# Reading a nanobody interface with UPF0102 protein E6J67_15185

The starting design is a nanobody that lies across a helix of its target, the bacterial UPF0102 protein E6J67_15185, while its CDR3 loop pairs with a neighboring strand. Every structure here, and every gain or loss in binding, comes from computation and has not been checked by experiment.

Target sequence: MTKARFGALGEEAAAGLLRAGGYRIVARNHRCRLGEVDIIAERGELLVFVEVRTRATSLFGSPEETVDPRKQRRVIAAARDYLAHRGGRGKAARFDVIAVVDGPQGPALTHFENAFDV

Starting nanobody: QVQLVESGGGLVQAGASLRLSCAASGSLDGVRILYMGWYRQAPGKQRELVAAINTDSGSTNYADSVKGRFTISRDRAKNMVYLQMNSLKPEDTAVYYCNFIFKRFDIYFASWGQGTQVTVSS

This is the structural model for those sequences.
Amino acid sequence: MTKARFGALGEEAAAGLLRAGGYRIVARNHRCRLGEVDIIAERGELLVFVEVRTRATSLFGSPEETVDPRKQRRVIAAARDYLAHRGGRGKAARFDVIAVVDGPQGPALTHFENAFDV
Amino acid sequence: QVQLVESGGGLVQAGASLRLSCAASGSLDGVRILYMGWYRQAPGKQRELVAAINTDSGSTNYADSVKGRFTISRDRAKNMVYLQMNSLKPEDTAVYYCNFIFKRFDIYFASWGQGTQVTVSS
């Protein structure tokens, strides 16, 4: 499986994991001048901005543990843009990471809630 | 290892029906299937969700383009998911993939089938 195909399937798998957890996907690949976020999902009064991290293997610098500060700023900027223009007023905001690692069973997924703060 | 096998694709005329099936097989010890779905991919397009069902609650999710024409269902005992496709249109032409989200030993996994071709001629 190519890296590009694995990345695309990983993002779809992450969306599936969110749906299985009772989230509704409200946007994908939201972009603005200053950043982007892979998935925006809601559950009740919670609006979650999700970065999907895909790797063939998860070794040093594990994606599930940290997100680069520049990437965090880009996700936060995209979240602010979404809230300003699309809604979500009055909902709590949360920033999550879903790590996707290729393996013998197919993609393995880990959902890190509250992976970083504003 | 969990393996998914799709069946039921084919070439049909517009207005016809098809029923897709997908079975999970292989080593299922310790596997809890949480979510089952059908995706499709037409040439030159991205893979898109068609329908999905939560295994426990039975809650369903459909793409707007298939609402009222397609029905997803599952057989929990057999670890199977089905897609009844009625009133087929040429724009439904795609490779259809089943997808399971499952948990084993507190790790979540996604598994994909190899796909089955559905071709709808006018």

Residues are numbered sequentially along each chain, with no antibody scheme, and belong to the binder unless marked as the target's.

In CDR3, Tyr108 and Ala110 form backbone hydrogen bonds with target Leu109 and Pro107, respectively, and Ile101 rests on target Gly16 and Leu17. Tyr35 in CDR1 covers target Arg19 and Ala20. The framework also meets the helix, through Tyr39, Arg47, Leu49 and Trp112. This design is the first running best, and each trial edits whichever design holds that place.

## CDR1 and the CDR3 strand

Trial 1. What happens with p.Tyr35Phe + p.Tyr108Gln?

Prediction: The variant scores far below the running best. Tyr35 loses only its hydroxyl, whereas Tyr108 loses the ring that lies against target Leu17 and Leu109. That hydrophobic cover may be the larger loss, but no reliable pose emerges to show it.

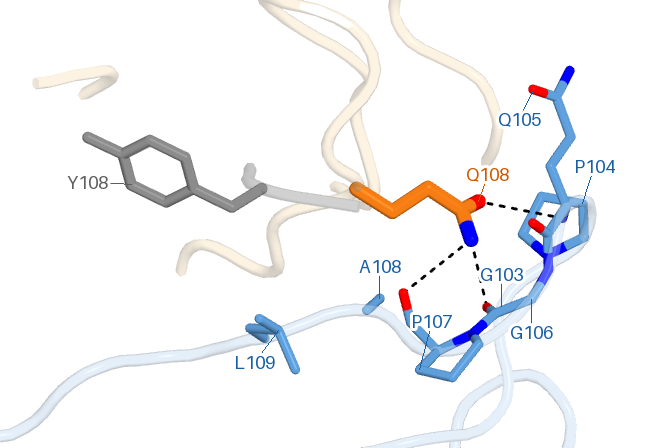
The p.Tyr108Gln edit beside target Pro107, Ala108 and Leu109, with the old side chain gray, the new one orange and the target's residues blue. Only one of the repeated predictions is pictured each time, with dashes for its possible hydrogen bonds; the text counts only contacts that most of the models share.

Trial 2. How does p.Tyr35Met + p.Ala110Glu fare?

Prediction: Predicted binding is much weaker, and the binder's placement is uncertain. Methionine replaces a flat ring on the helix with a flexible chain. Glutamate brings bulk and charge to the residue bonded to target Pro107, where shedding water could be costly.

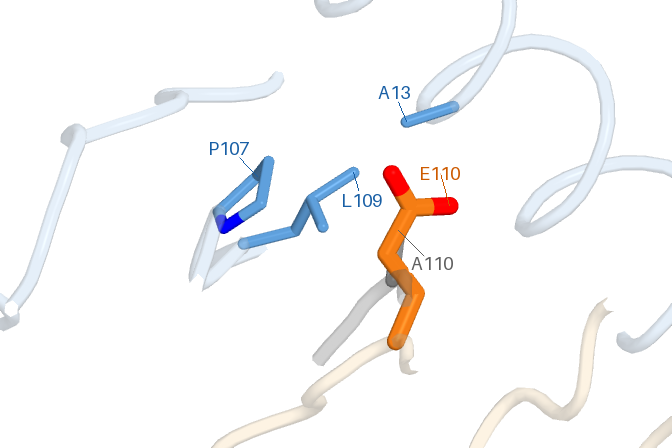
The p.Ala110Glu edit near target Ala13, Pro107 and Leu109.

Trial 3. What about p.Tyr35Gln + p.Phe109Asp?

Prediction: The pair is expected to reduce affinity sharply. Phe109 ordinarily leans on target Gln105 and Ala108, so two packing rings give way to smaller polar groups. Lost surface contact is a plausible cause, though the new contacts cannot be assigned.

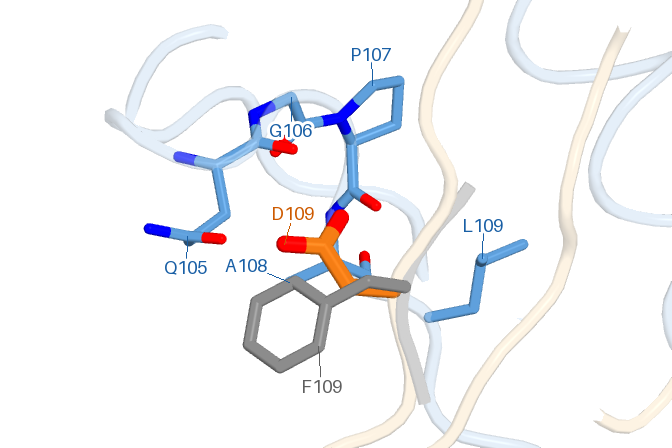
The p.Phe109Asp edit, laid onto the earlier design's pose, beside target Gln105 and Ala108.

Trial 4. Where does p.Phe109Trp + p.Ala110Asp land?

Prediction: It comes out far behind, with no dependable model of the complex. Position 109 stays aromatic but grows, while position 110 again puts an acid at the pairing with target Pro107. Either change could disturb the strand.

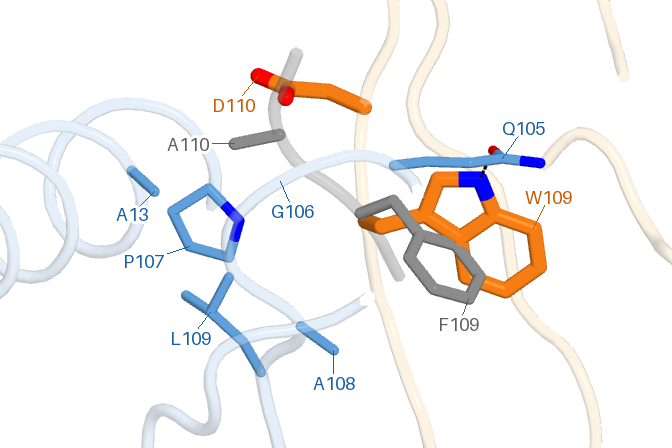
The edits p.Phe109Trp + p.Ala110Asp with target Ala13, Gln105, Pro107 and Ala108.

Trial 5. Within CDR1, what does p.Leu34Asp + p.Tyr35Ser do?

Prediction: It is predicted to destabilize the complex greatly. Leu34 only grazes target Ala20, but an acid there might unsettle the binder's own loop, and serine is probably too short to replace the ring on target Arg19. The resulting arrangement is unresolved.

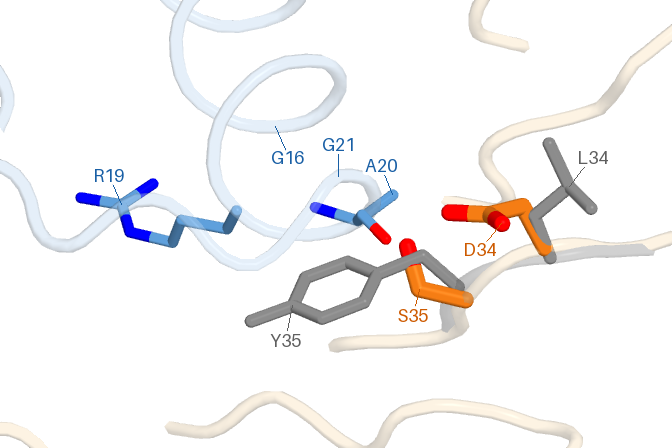
The edits p.Leu34Asp + p.Tyr35Ser, laid onto the earlier design's pose, near target Arg19 and Ala20.

Trial 6. How do the nonpolar edits p.Ile107Leu + p.Ala110Leu compare?

Prediction: They score far below the running best and leave the pose in doubt. Ile107 has only marginal contact with target Ala108, while Ala110 is held close to the target strand. Since leucine is uncharged, size alone may be a problem at 110, although the second edit prevents a firm conclusion.

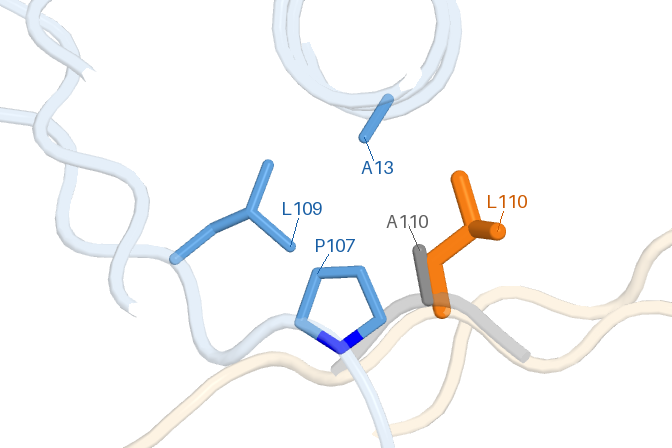
The p.Ala110Leu edit among target Ala13, Pro107 and Leu109.

Trial 7. What follows from p.Tyr35Phe + p.Phe102Leu?

Prediction: Predicted binding is weaker. Phe35 still covers target Arg19 and Ala20, so that packing survives without the hydroxyl. In CDR3, Leu102 gives up a faint contact with target Gln105, and framework Gln1 loses its hydrogen bond to the backbone of target Pro104. The ring at 102 may help support this corner.

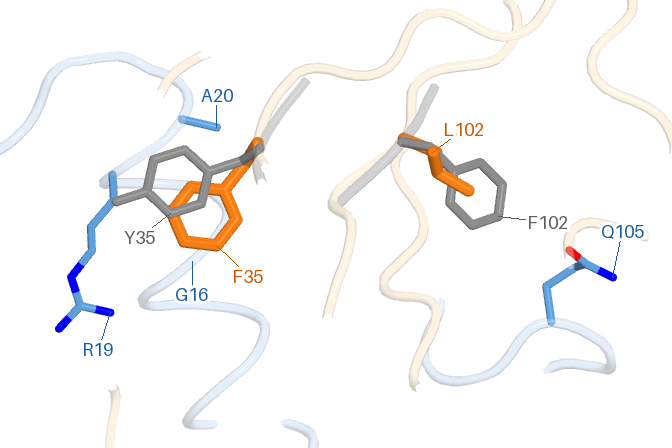
The edits p.Tyr35Phe + p.Phe102Leu with target Arg19, Ala20 and Gln105.

Trial 8. Which way does p.Tyr108Ser + p.Ala110Val go?

Prediction: It comes out behind. Both backbone bonds persist, Val110 reaches target Ala13, and Ile107 picks up target Leu59 and Phe60. However, Ser108 lacks the packing against target Leu109, Trp112 leaves target Leu9, and Gln1 loses its bond to target Pro104. The added contacts apparently do not repay these losses.

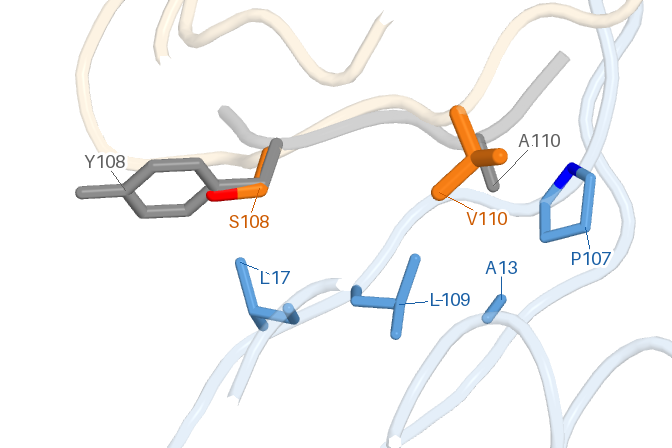
The edits p.Tyr108Ser + p.Ala110Val with target Ala13, Leu17, Pro107 and Leu109.

Trial 9. What would you expect of p.Tyr35Phe + p.Ala110Tyr?

Prediction: A large drop in affinity is expected, and the binder cannot be placed with confidence. Because Phe35 keeps its packing in trial 7, suspicion falls on the bulky ring at 110, which may crowd the pairing with target Pro107.

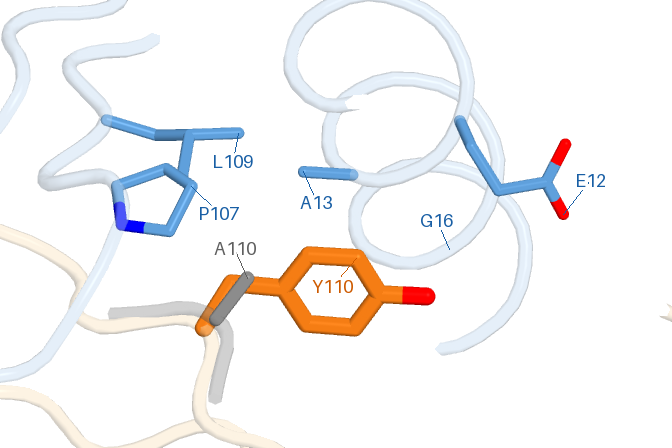
The p.Ala110Tyr edit near target Glu12, Ala13 and Pro107.

Trial 10. And what of p.Tyr35Phe + p.Tyr108Arg?

Prediction: This variant falls far behind the running best. Arginine is long, but its charged tip seems a poor substitute for a ring against target Leu17 and Leu109. The modelled geometry is too uncertain to confirm that reading.

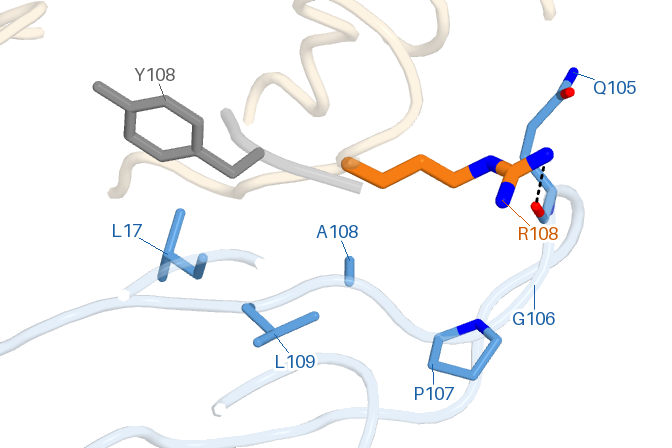
The p.Tyr108Arg edit beside target Leu17 and Leu109.

## The body of CDR3

Trial 11. How does the complex respond to p.Ile101Val + p.Arg104Ser?

Prediction: It is predicted to be strongly destabilized, with no trustworthy pose. Valine removes a carbon from the side chain on target Gly16 and Leu17, and serine lacks the reach that lets Arg104 hydrogen-bond to target Gln105. Both contacts could suffer.

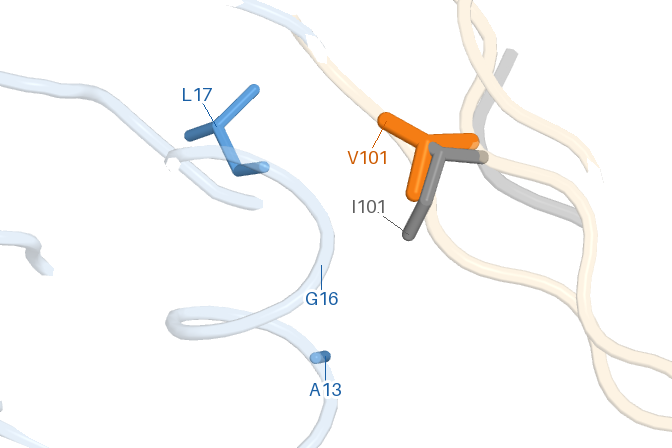
The p.Ile101Val edit against target Ala13, Gly16 and Leu17.

Trial 12. What comes of p.Asp56Arg + p.Phe102Trp?

Prediction: The pair is expected to enhance affinity, and it becomes the running best. Position 56 in CDR2 has no lasting target contact before or after, and Trp102 only brushes target Gln105, as phenylalanine does. The contacts do not explain the gain, and neither edit can be credited alone.

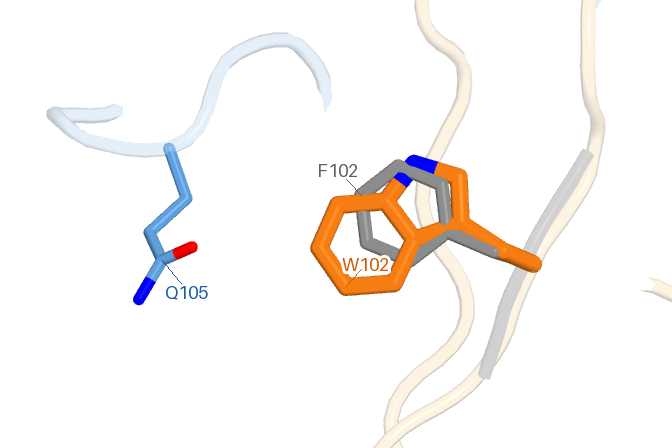
The p.Phe102Trp edit near target Gln105.

Trial 13. On that background, how does p.Ile101Val + p.Trp102Tyr fare?

Prediction: It scores far below the running best, where Ile101 sits on target Ala13, Gly16 and Leu17 and Trp102 skims target Gln105. The variant's contacts are indeterminate. A second loss involving valine suggests that the helix favors isoleucine's full length, though the smaller ring may contribute.

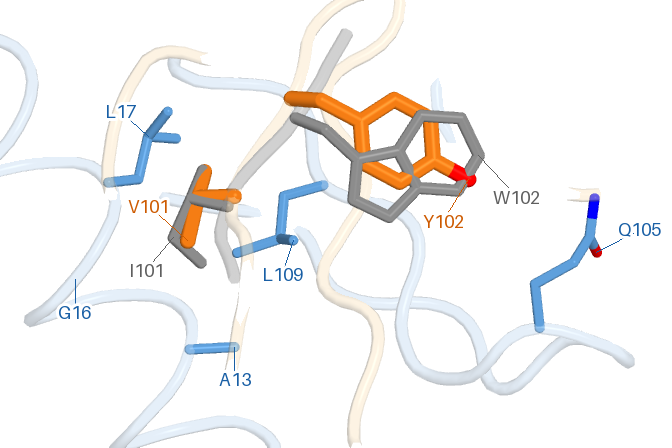
The edits p.Ile101Val + p.Trp102Tyr with target Ala13, Gly16, Leu17 and Gln105.

Trial 14. What does p.Ile107Gln do alone?

Prediction: Predicted binding is stronger, and the edit is carried forward. Glutamine gives up isoleucine's glancing contact with target Ala108 and makes no steady one of its own, while Ile101 gains packing against target Leu109. A polar residue may suit this lightly engaged position and let the loop settle differently.

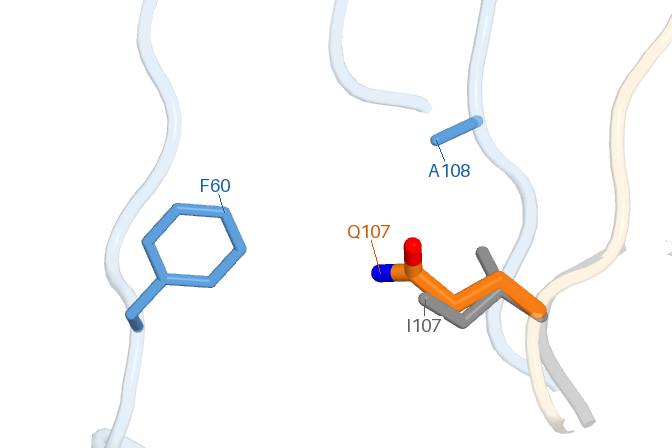
The p.Ile107Gln edit near target Phe60 and Ala108.

Trial 15. Where does p.Ile101Leu + p.Arg104Asp leave the design?

Prediction: It ends up far behind, without a well-defined binding pose. In the running best, Ile101 fits among target Ala13, Gly16, Leu17 and Leu109, whereas Arg104 scarcely reaches target Gln105. Leucine has the same size but branches differently, which may spoil the fit. The charge reversal at 104 could also matter.

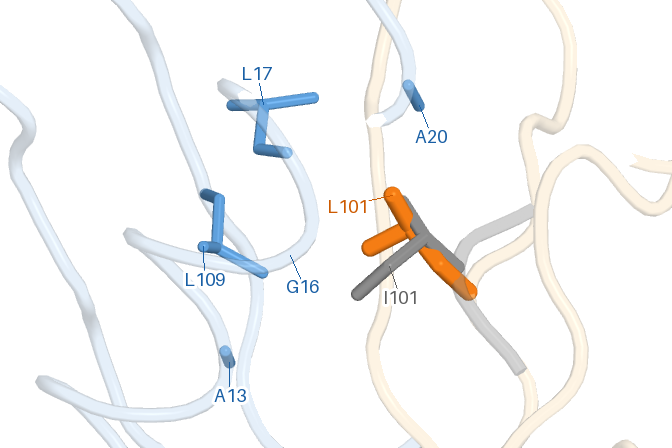
The p.Ile101Leu edit among target Ala13, Gly16, Leu17 and Leu109.

## The target's helix face and strand edge

Trial 16. What is the effect of p.Tyr35Glu + p.Phe109Tyr?

Prediction: The edits are predicted to stabilize the complex, and both join the running best. Glu35 gives up target Ala20 but stays against target Gly16 and Arg19, forming a salt bridge with that arginine. Tyr109 preserves the packing on target Gln105 and Ala108. New hydrogen bonds link Tyr39 to target Arg19 and Gln107 to the backbone of target Leu109, although Ile101 loses its contact with that leucine. Charge pairing is an attractive explanation, but neither edit is tested separately.

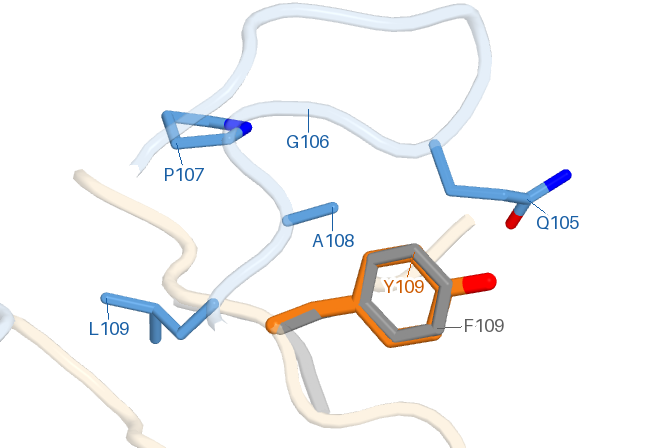
The p.Phe109Tyr edit beside target Gln105 and Ala108.

Trial 17. How does p.Arg104Glu + p.Ala110Ile compare?

Prediction: Predicted binding is much weaker, so neither edit is kept. Glu104, like arginine, hardly meets target Gln105. Ile110 retains its backbone bond and adds packing on target Ala13 and Pro107, but Ile101 loses target Ala13 and Glu35 loses target Gly16. The larger side chain may wedge the binder away from the helix. Arg47 is no longer close to the like-charged target Arg5, but any relief appears insufficient.

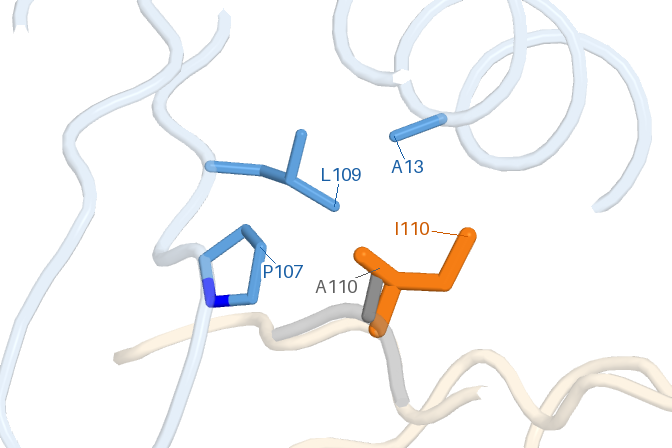
The p.Ala110Ile edit among target Ala13, Pro107 and Leu109.

## The whole interface

The best design overall comes from trial 16 and carries p.Tyr35Glu + p.Asp56Arg + p.Phe102Trp + p.Ile107Gln + p.Phe109Tyr. It comes out far ahead of the start in the prediction, with a confidently modelled interface.

Final nanobody: QVQLVESGGGLVQAGASLRLSCAASGSLDGVRILEMGWYRQAPGKQRELVAAINTRSGSTNYADSVKGRFTISRDRAKNMVYLQMNSLKPEDTAVYYCNFIWKRFDQYYASWGQGTQVTVSS

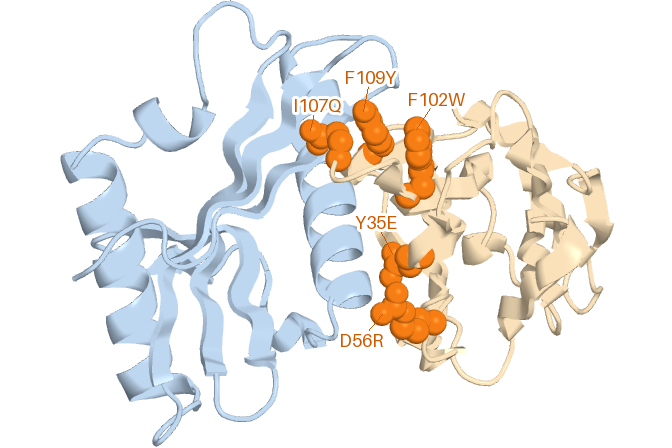
The final complex, with the target pale blue, the binder pale orange and the side chains that differ from the start as orange spheres.

What, then, does this target want? The predictions favor a CDR3 that pairs with the target strand through positions 108 and 110, with tyrosine at 108 covering target Leu17 and Leu109 and a small alanine at 110. They favor isoleucine at 101 against the helix, tyrosine or phenylalanine at 109, and glutamate at 35 joining Tyr39 around target Arg19. At the margins, glutamine is preferred to isoleucine at 107, the only edit tested alone, while Arg56 and Trp102 are supported as a pair.

The predictions argue against bulk or an acid at 110, removing the ring at 108 or 109, reshaping Ile101, and replacing Arg104 with serine or an acid. Each warning rests on paired edits, so the most persuasive are those that recur with different partners, above all keeping position 110 small.